# Mutating an antibody Fv against a PilZ domain protein

The starting design is an antibody Fv, modelled against a PilZ domain-containing protein from Rhodospirillales.

Target sequence: MIKNLLDKLFGKKEIRREGREFGVIGTVAVNNIDYSLDNWSSSGYAITGYDGPLRRGDHVDIHFRLELDGGALEFDCKSIIVRIEPDKETMAGVFVEMSPETRILIANYFDS

Starting design: VH: QVQLQESGAEVMKPGASVKISCKATGYSFTLYFMEWVKQRPGHGLEWIGEIFVLVNLTYYNEKFKGKATFTADTSSNTAYMQLSSLTSEDSAVYYCARLPGPIHYWGQGTTLTVSS VL: DIELTQSPATLSVTPGDSVSLSCRASQSVGQNLHWYQQKSHESPRLLIKYAKTLVSGIPSRFSGSGSGTDFTLSINSVETEDFGMYFCQQRYSDPDTFGGGTKLEIK

The two are predicted to dock like this:
């Protein structure tokens, strides 16, 4: 289920894996609790270690942070949860109502 | 103000296909899952699956894979469910719905009768 | 699939009685358990979401309790408009499932 979601959510867009094994540290704060970023694209994200009460269809504000050599890629965004796998403690969401500034930030990251 | 309006009752023969519509008004159609639920007399409620229109994401209950197909038309804010290869077991009331979250609404139901 | 077992199947009461309806899950669903009312020839109506949260516009005589596997819908002083079917639903794990229902009928 999550694998099919990631294919549809991210499609032909470039997907980045962001974890300690890749030398990059990313987090998404959901209801002010930080979760480890697993994968993301310009359209959405997946996190691990999710044990919260939210489920698919819930609307939430998130804080995205990705550590980079020269600082951080960081933004606030509205998100809709599109999948939870409780057994694997994974959650996936889409970015919605993204500001023009944030869209440019993300586009510049993926064009590098 | 949120309203889900389903298409009218259908009488179909076995082996045919039918397409049930659900027109949504009063909210941002693409930002919420649309659920489909089957209700047969004496069998209660069964979740068929859902569609999230913004990214064209569909989930099907395994029992209904190959039976049900979800689509949507954003220009008319209408979700569709097609049921194929109809049998008498498909005779039921079918609901579209927005299930628990900040907003929750049900369509009025579409009665499908499949007669031999 | 998570099976939801509702009991009793039928509950016959007089208006003014207080009642409790049970829903038991075959495995934990946390608090992702919801209660619906369905009257004859009508669509279901959500009463309680996330086990305990009363939906806006639903009378305060309705309440929900429980978590994990054992859940209860309580109606304090049943009114004549309360007769009908009551269903629980879990949305913790795919597929979503519903209980078989409890019929609340006039004695």

Binder residues are marked HC (heavy chain) or LC (light chain) and numbered sequentially along each chain, without an antibody numbering scheme. Unmarked residues belong to the target. All structures and outcomes are model predictions, and experiments might show something different.

The heavy chain lies across the target's strands. HC Leu31, HC Phe33, HC Phe52 and HC Leu57 cover a hydrophobic patch of Ile80, Val82 and Val94, and HC Tyr59 hydrogen-bonds to the Val82 backbone. In a nearby loop, Arg56 forms salt bridges with HC Glu50, LC Asp94 and LC Asp96, while LC Tyr92 rests against Arg55 and Pro86. Each candidate is built from and compared with the baseline, the best design so far.

## 1. HC S28T

With HC S28T, computed binding is essentially unchanged. Neither serine nor the slightly larger threonine holds a contact from this CDR-H1 position. Elsewhere, HC Val55 meets Val94, without evident benefit. The starting design remains the baseline.

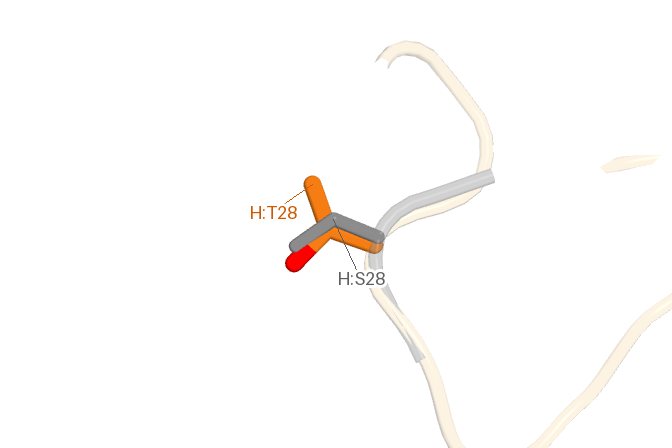
HC S28T has no target residue near enough to draw; close-ups show old side chains in gray, new ones in orange and target residues in blue. Dashes in these pictures mark polar contacts in a single prediction; the description keeps to bonds found in a majority of the models.

## 2. HC L31D and HC N56S

Together, HC L31D and HC N56S rank worse and are dropped. HC Asp31 keeps the backbone hydrogen bond to His59, but trades leucine's contact with Ile80 for Val96 and approaches Glu97, and the binder settles differently. Charge repulsion beside a hydrophobic patch is a plausible cause. HC position 56 makes no lasting contact either way, though its effect is not isolated.

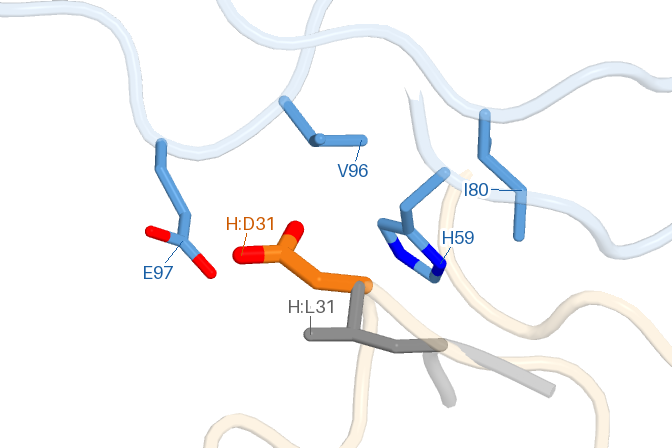
HC L31D with target His59, Ile80, Val96 and Glu97.

## 3. HC L57M and LC D96E

The pair HC L57M and LC D96E is expected to hurt. In CDR-H2, methionine keeps leucine's contact with Leu5 and reaches Leu9, but leaves Lys8 and Val82. In CDR-L3, the longer glutamate loses the salt bridge to Arg56 despite carrying the same charge. Either loss could matter, and the baseline stands.

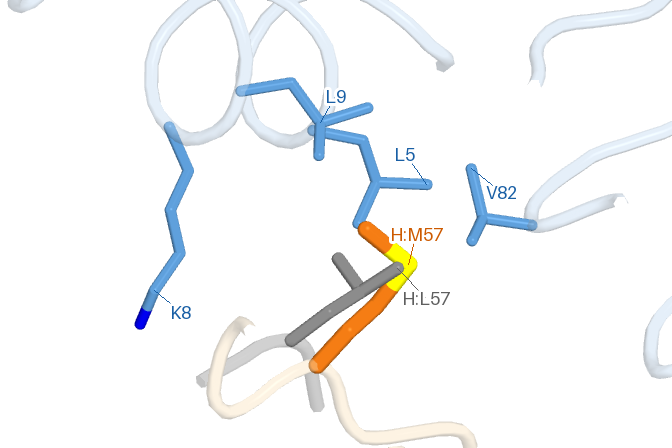
HC L57M with target Leu5, Lys8, Leu9 and Val82.

## 4. HC L57F and LC D96S

Computed binding drops sharply with HC L57F and LC D96S, and both are discarded. The model cannot place this binder reliably, so its contacts are unknown. A rigid ring may fit poorly where leucine met Val82, and serine has no charge to offer Arg56, but both explanations are conjecture.

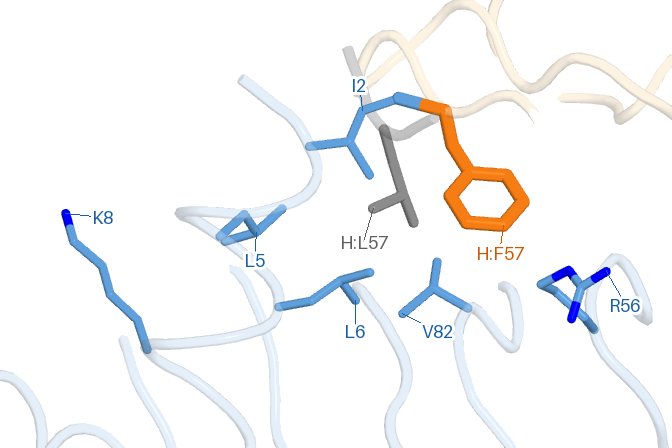
HC L57F with target Leu5, Lys8, Arg56 and Val82.

## 5. HC Y32F and LC D94H

A candidate carrying HC Y32F and LC D94H ranks lower, leaving the baseline in place. HC Phe32 lies against His59 just as tyrosine did. LC His94 touches and hydrogen-bonds to Arg56, but gives up aspartate's salt bridge. That lost charge pairing is the likelier cause.

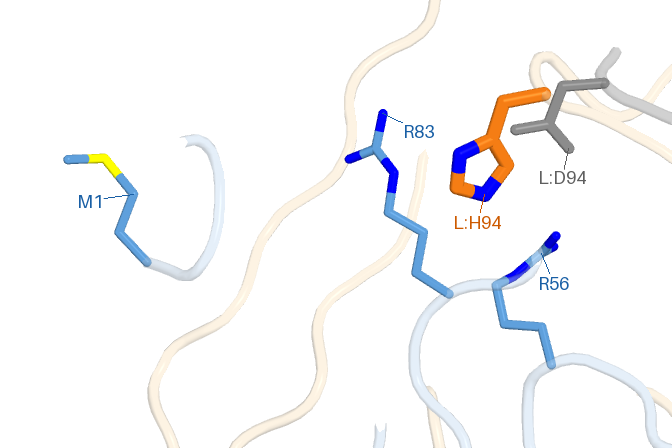
LC D94H with target Arg56 and Arg83.

## 6. HC P100N

HC P100N ranks better and becomes the baseline. Neither residue at this CDR-H3 position maintains contact with the target, so the effect appears indirect. HC Tyr59 now leans against Arg56, and LC Arg91 hydrogen-bonds to the Arg56 backbone. Removing proline's constraint may let the surrounding loops settle more favorably.

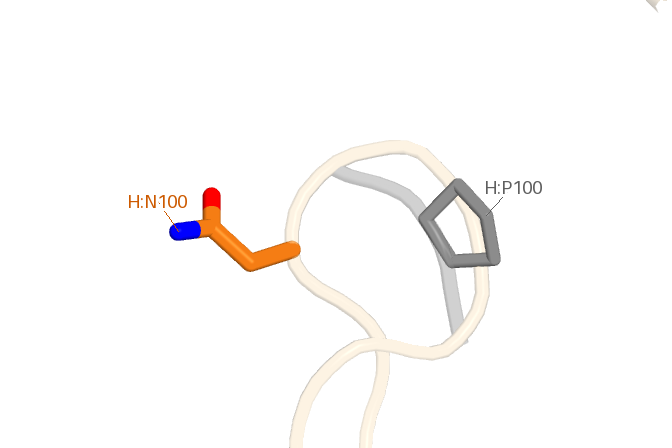
HC P100N, with the old binder overlaid on the new pose and no target residue near enough to draw.

## 7. LC Y92S

LC Y92S makes the design less likely to bind, by the model, and is not kept. Tyrosine lies against Arg55 and Pro86, and its backbone hydrogen-bonds to Arg55. Serine only grazes that arginine. This single mutation suggests that the broad ring matters, as aromatic faces pair well with both arginine and proline.

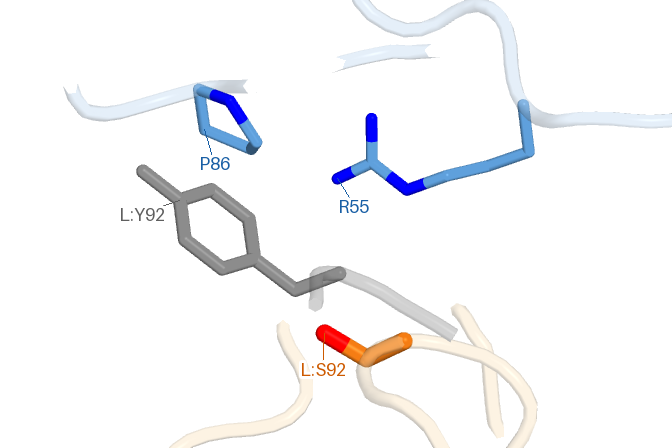
LC Y92S with target Arg55 and Pro86.

## 8. HC F52L and LC N32H

Computed binding goes up with HC F52L and LC N32H, and both enter the baseline. HC Leu52 retains Ile80 but gives up phenylalanine's contacts with Val82 and Val94. In CDR-L1, histidine sits against Pro53 and Arg55, which asparagine only brushed, and LC Ser93 now meets Pro86. A second ring on the Arg55 loop could explain the gain, although neither mutation is tested alone.

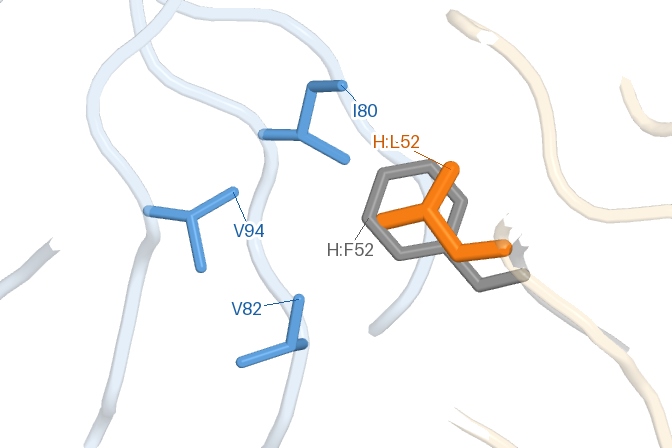
HC F52L with target Ile80, Val82 and Val94.

## 9. HC Y32R and LC R91H

Combining HC Y32R with LC R91H leaves the ranking about level. HC Arg32 still contacts His59. LC His91 preserves the hydrogen bond to the Arg56 backbone and replaces a close approach of like charges with packing. That apparent relief brings no net gain, so neither mutation is adopted.

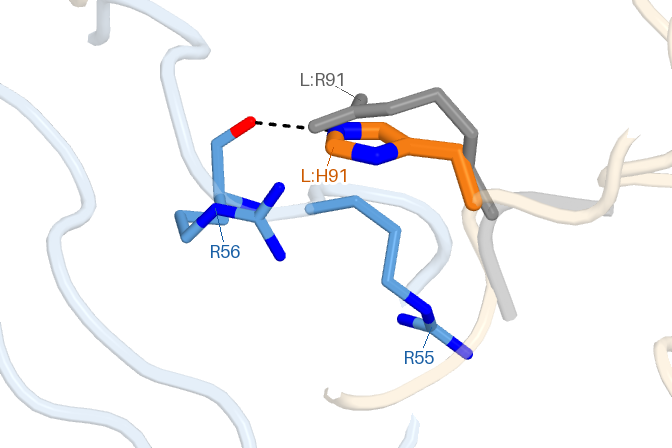
LC R91H with target Arg55 and Arg56.

## 10. HC L31R, HC F33Y, HC L57G and LC S93H

The combination of HC L31R, HC F33Y, HC L57G and LC S93H ranks far worse and is set aside. HC Arg31 gains a salt bridge to Glu97, but HC Tyr33 loses Val82, and HC Gly57 has no side chain to cover Leu9 or Val82. LC His93 leaves Pro86 and merely skims Asp87. The binder also moves, parting HC Leu52 from Ile80. Uncovering the hydrophobic patch probably outweighs the new charge pair.

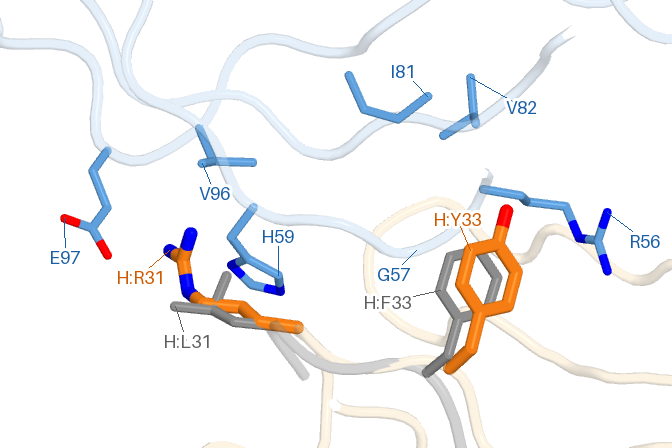
HC F33Y and HC L31R with target Arg56, Gly57, His59, Val82 and Glu97.

## 11. HC V55N

HC V55N has no clear effect on predicted binding, and the baseline is unchanged. Valine's contact with Val94 gives way to glancing contacts with Ser43 and Val94, while HC Leu31 reaches Glu97. This CDR-H2 position seems peripheral enough to accept a polar residue.

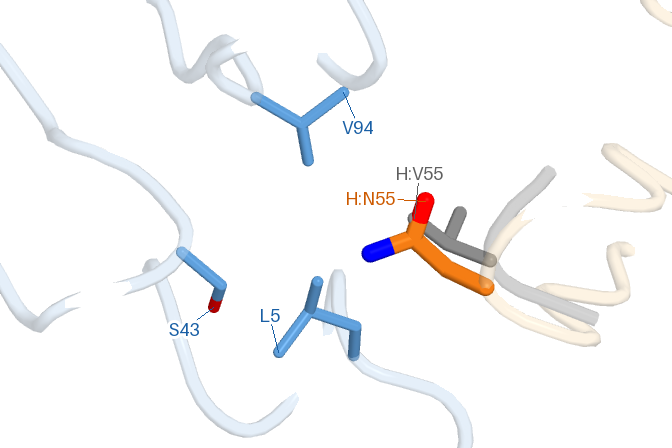
HC V55N with target Leu5, Ser43 and Val94.

## 12. HC L52A, HC L57V, HC L99R and LC Y50F

Taken together, HC L52A, HC L57V, HC L99R and LC Y50F are expected to hurt badly, and none is retained. HC Ala52 no longer reaches Ile80, and HC Val57 keeps Leu9 but loses Val82. HC Arg99 adds a hydrogen bond to the Arg56 backbone, yet brings positive charge toward that arginine. LC Phe50 loses a faint contact with Asp58. Shorter side chains over the patch are a likely, though unisolated, cause.

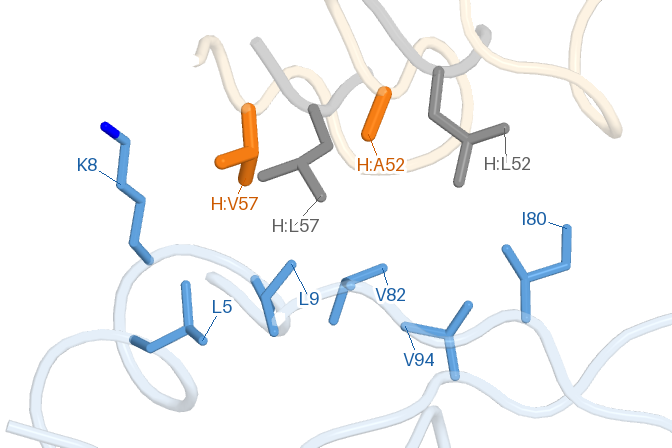
HC L57V and HC L52A with target Leu9, Ile80, Val82 and Val94.

## 13. HC V53P, HC V55N, LC V55E and LC S93R

With HC V53P, HC V55N, LC V55E and LC S93R, the candidate ranks higher and takes over as the baseline. LC Arg93 exchanges serine's contact with Pro86 for a salt bridge to Asp87, on a short helix. This is the most visible explanation, since HC V55N was neutral alone and the other two positions stay clear of the target, though they could act indirectly. The gain comes despite LC Asp96 losing its salt bridge to Arg56, so that bridge appears dispensable here.

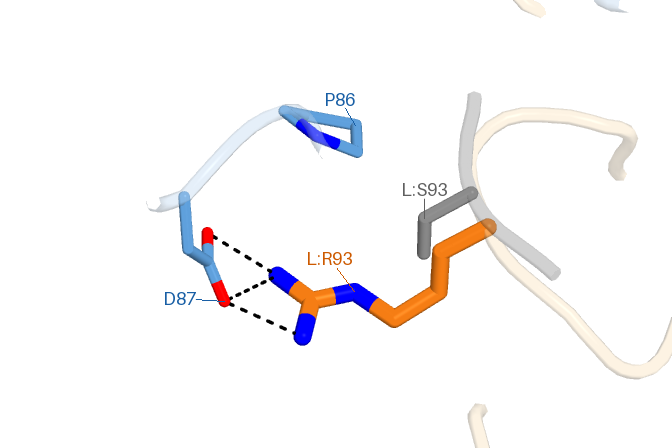
LC S93R with target Pro86 and Asp87.

## 14. HC L57W and LC Y92L

HC L57W with LC Y92L sends computed binding down, so the baseline holds. Tryptophan, though larger than leucine, hardly contacts Val82, and HC Tyr59 loses its hydrogen bond there. LC Leu92 keeps Pro86 but lets go of Arg55, echoing candidate 7. Both mutations plausibly contribute, and the return of the LC Asp96 salt bridge does not compensate.

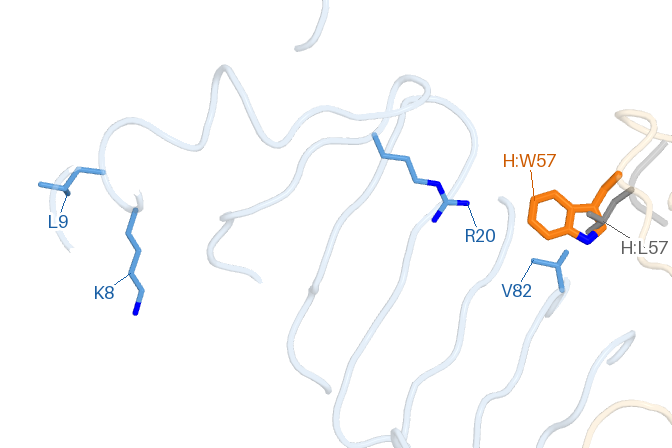
HC L57W with target Lys8, Leu9, Arg20 and Val82.

## 15. LC G30R

The ranking barely moves with LC G30R, which is not carried forward. Arginine reaches from CDR-L1 to hydrogen-bond with the Asp51 backbone, where glycine made no contact. An exposed bond from a flexible side chain may gain little over bonding to water.

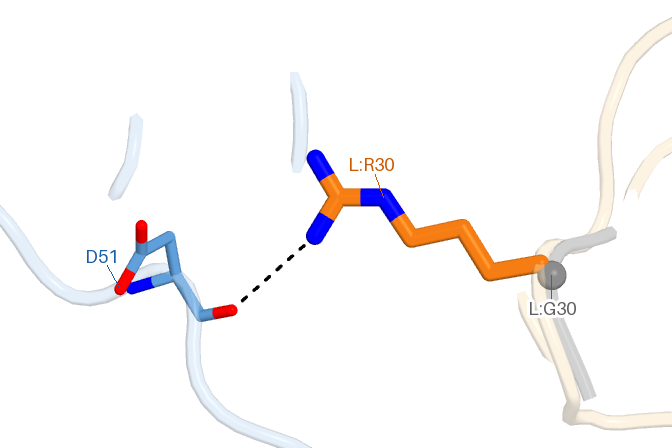
LC G30R with target Asp51.

## 16. HC L31M and LC Y50R

HC L31M and LC Y50R rank on a par with the baseline, which stays. Methionine preserves leucine's backbone hydrogen bond and its contacts with Ile80, Val96 and Glu97, and also lies against His59. LC Arg50 forms no salt bridge with Asp58, which tyrosine lightly touched. LC Tyr92 loses its backbone hydrogen bond without a net penalty, hinting that its ring matters more.

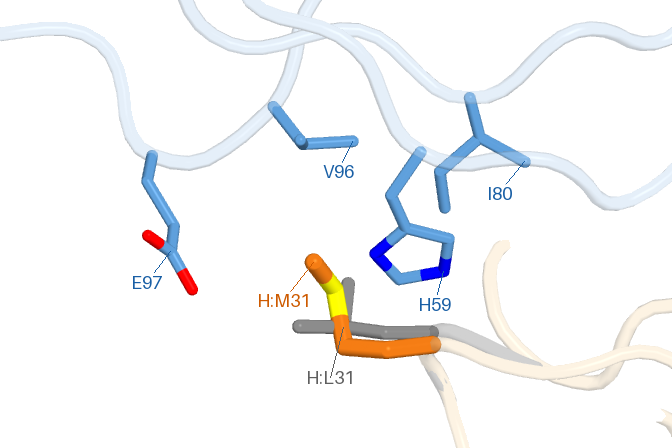
HC L31M with target His59, Ile80, Val96 and Glu97.

## The resulting design

Candidate 13 is the best overall and ranks far better than the start, with a confidently predicted interface. It carries HC F52L, V53P, V55N and P100N, and LC N32H, V55E and S93R.

Final design: VH: QVQLQESGAEVMKPGASVKISCKATGYSFTLYFMEWVKQRPGHGLEWIGEILPLNNLTYYNEKFKGKATFTADTSSNTAYMQLSSLTSEDSAVYYCARLNGPIHYWGQGTTLTVSS VL: DIELTQSPATLSVTPGDSVSLSCRASQSVGQHLHWYQQKSHESPRLLIKYAKTLESGIPSRFSGSGSGTDFTLSINSVETEDFGMYFCQQRYRDPDTFGGGTKLEIK

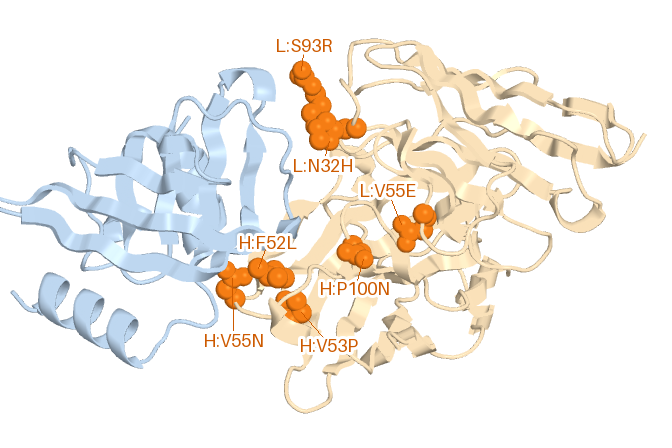
The whole final complex, with the target in pale blue, the binder in pale orange and side chains that differ from the start as orange spheres.

## What this target wants

On the strands, the predictions favor hydrophobic cover: leucine or methionine at HC 31 over Ile80 and Val96, and leucine at HC 57 against Val82. Every candidate replacing HC Leu57 ranks lower, though each carries other mutations too. HC Phe33 and HC Tyr59 flank Arg56, with the tyrosine also bonding to the Val82 backbone.

Around the loops, the predictions favor rings and matched charges. LC Tyr92 and LC His32 lie against Arg55, HC Glu50 and LC Asp94 pair with Arg56, and LC Arg93 pairs with Asp87. Away from direct contact, asparagine is preferred to proline at HC 100.

The changes to avoid, by the model, are removing the LC Tyr92 ring and, less certainly, placing an acid near Glu97, neutralizing LC Asp94 or trimming the side chains over Ile80 and Val82 too far. Extra polar contacts at the rim are not expected to make up for such losses.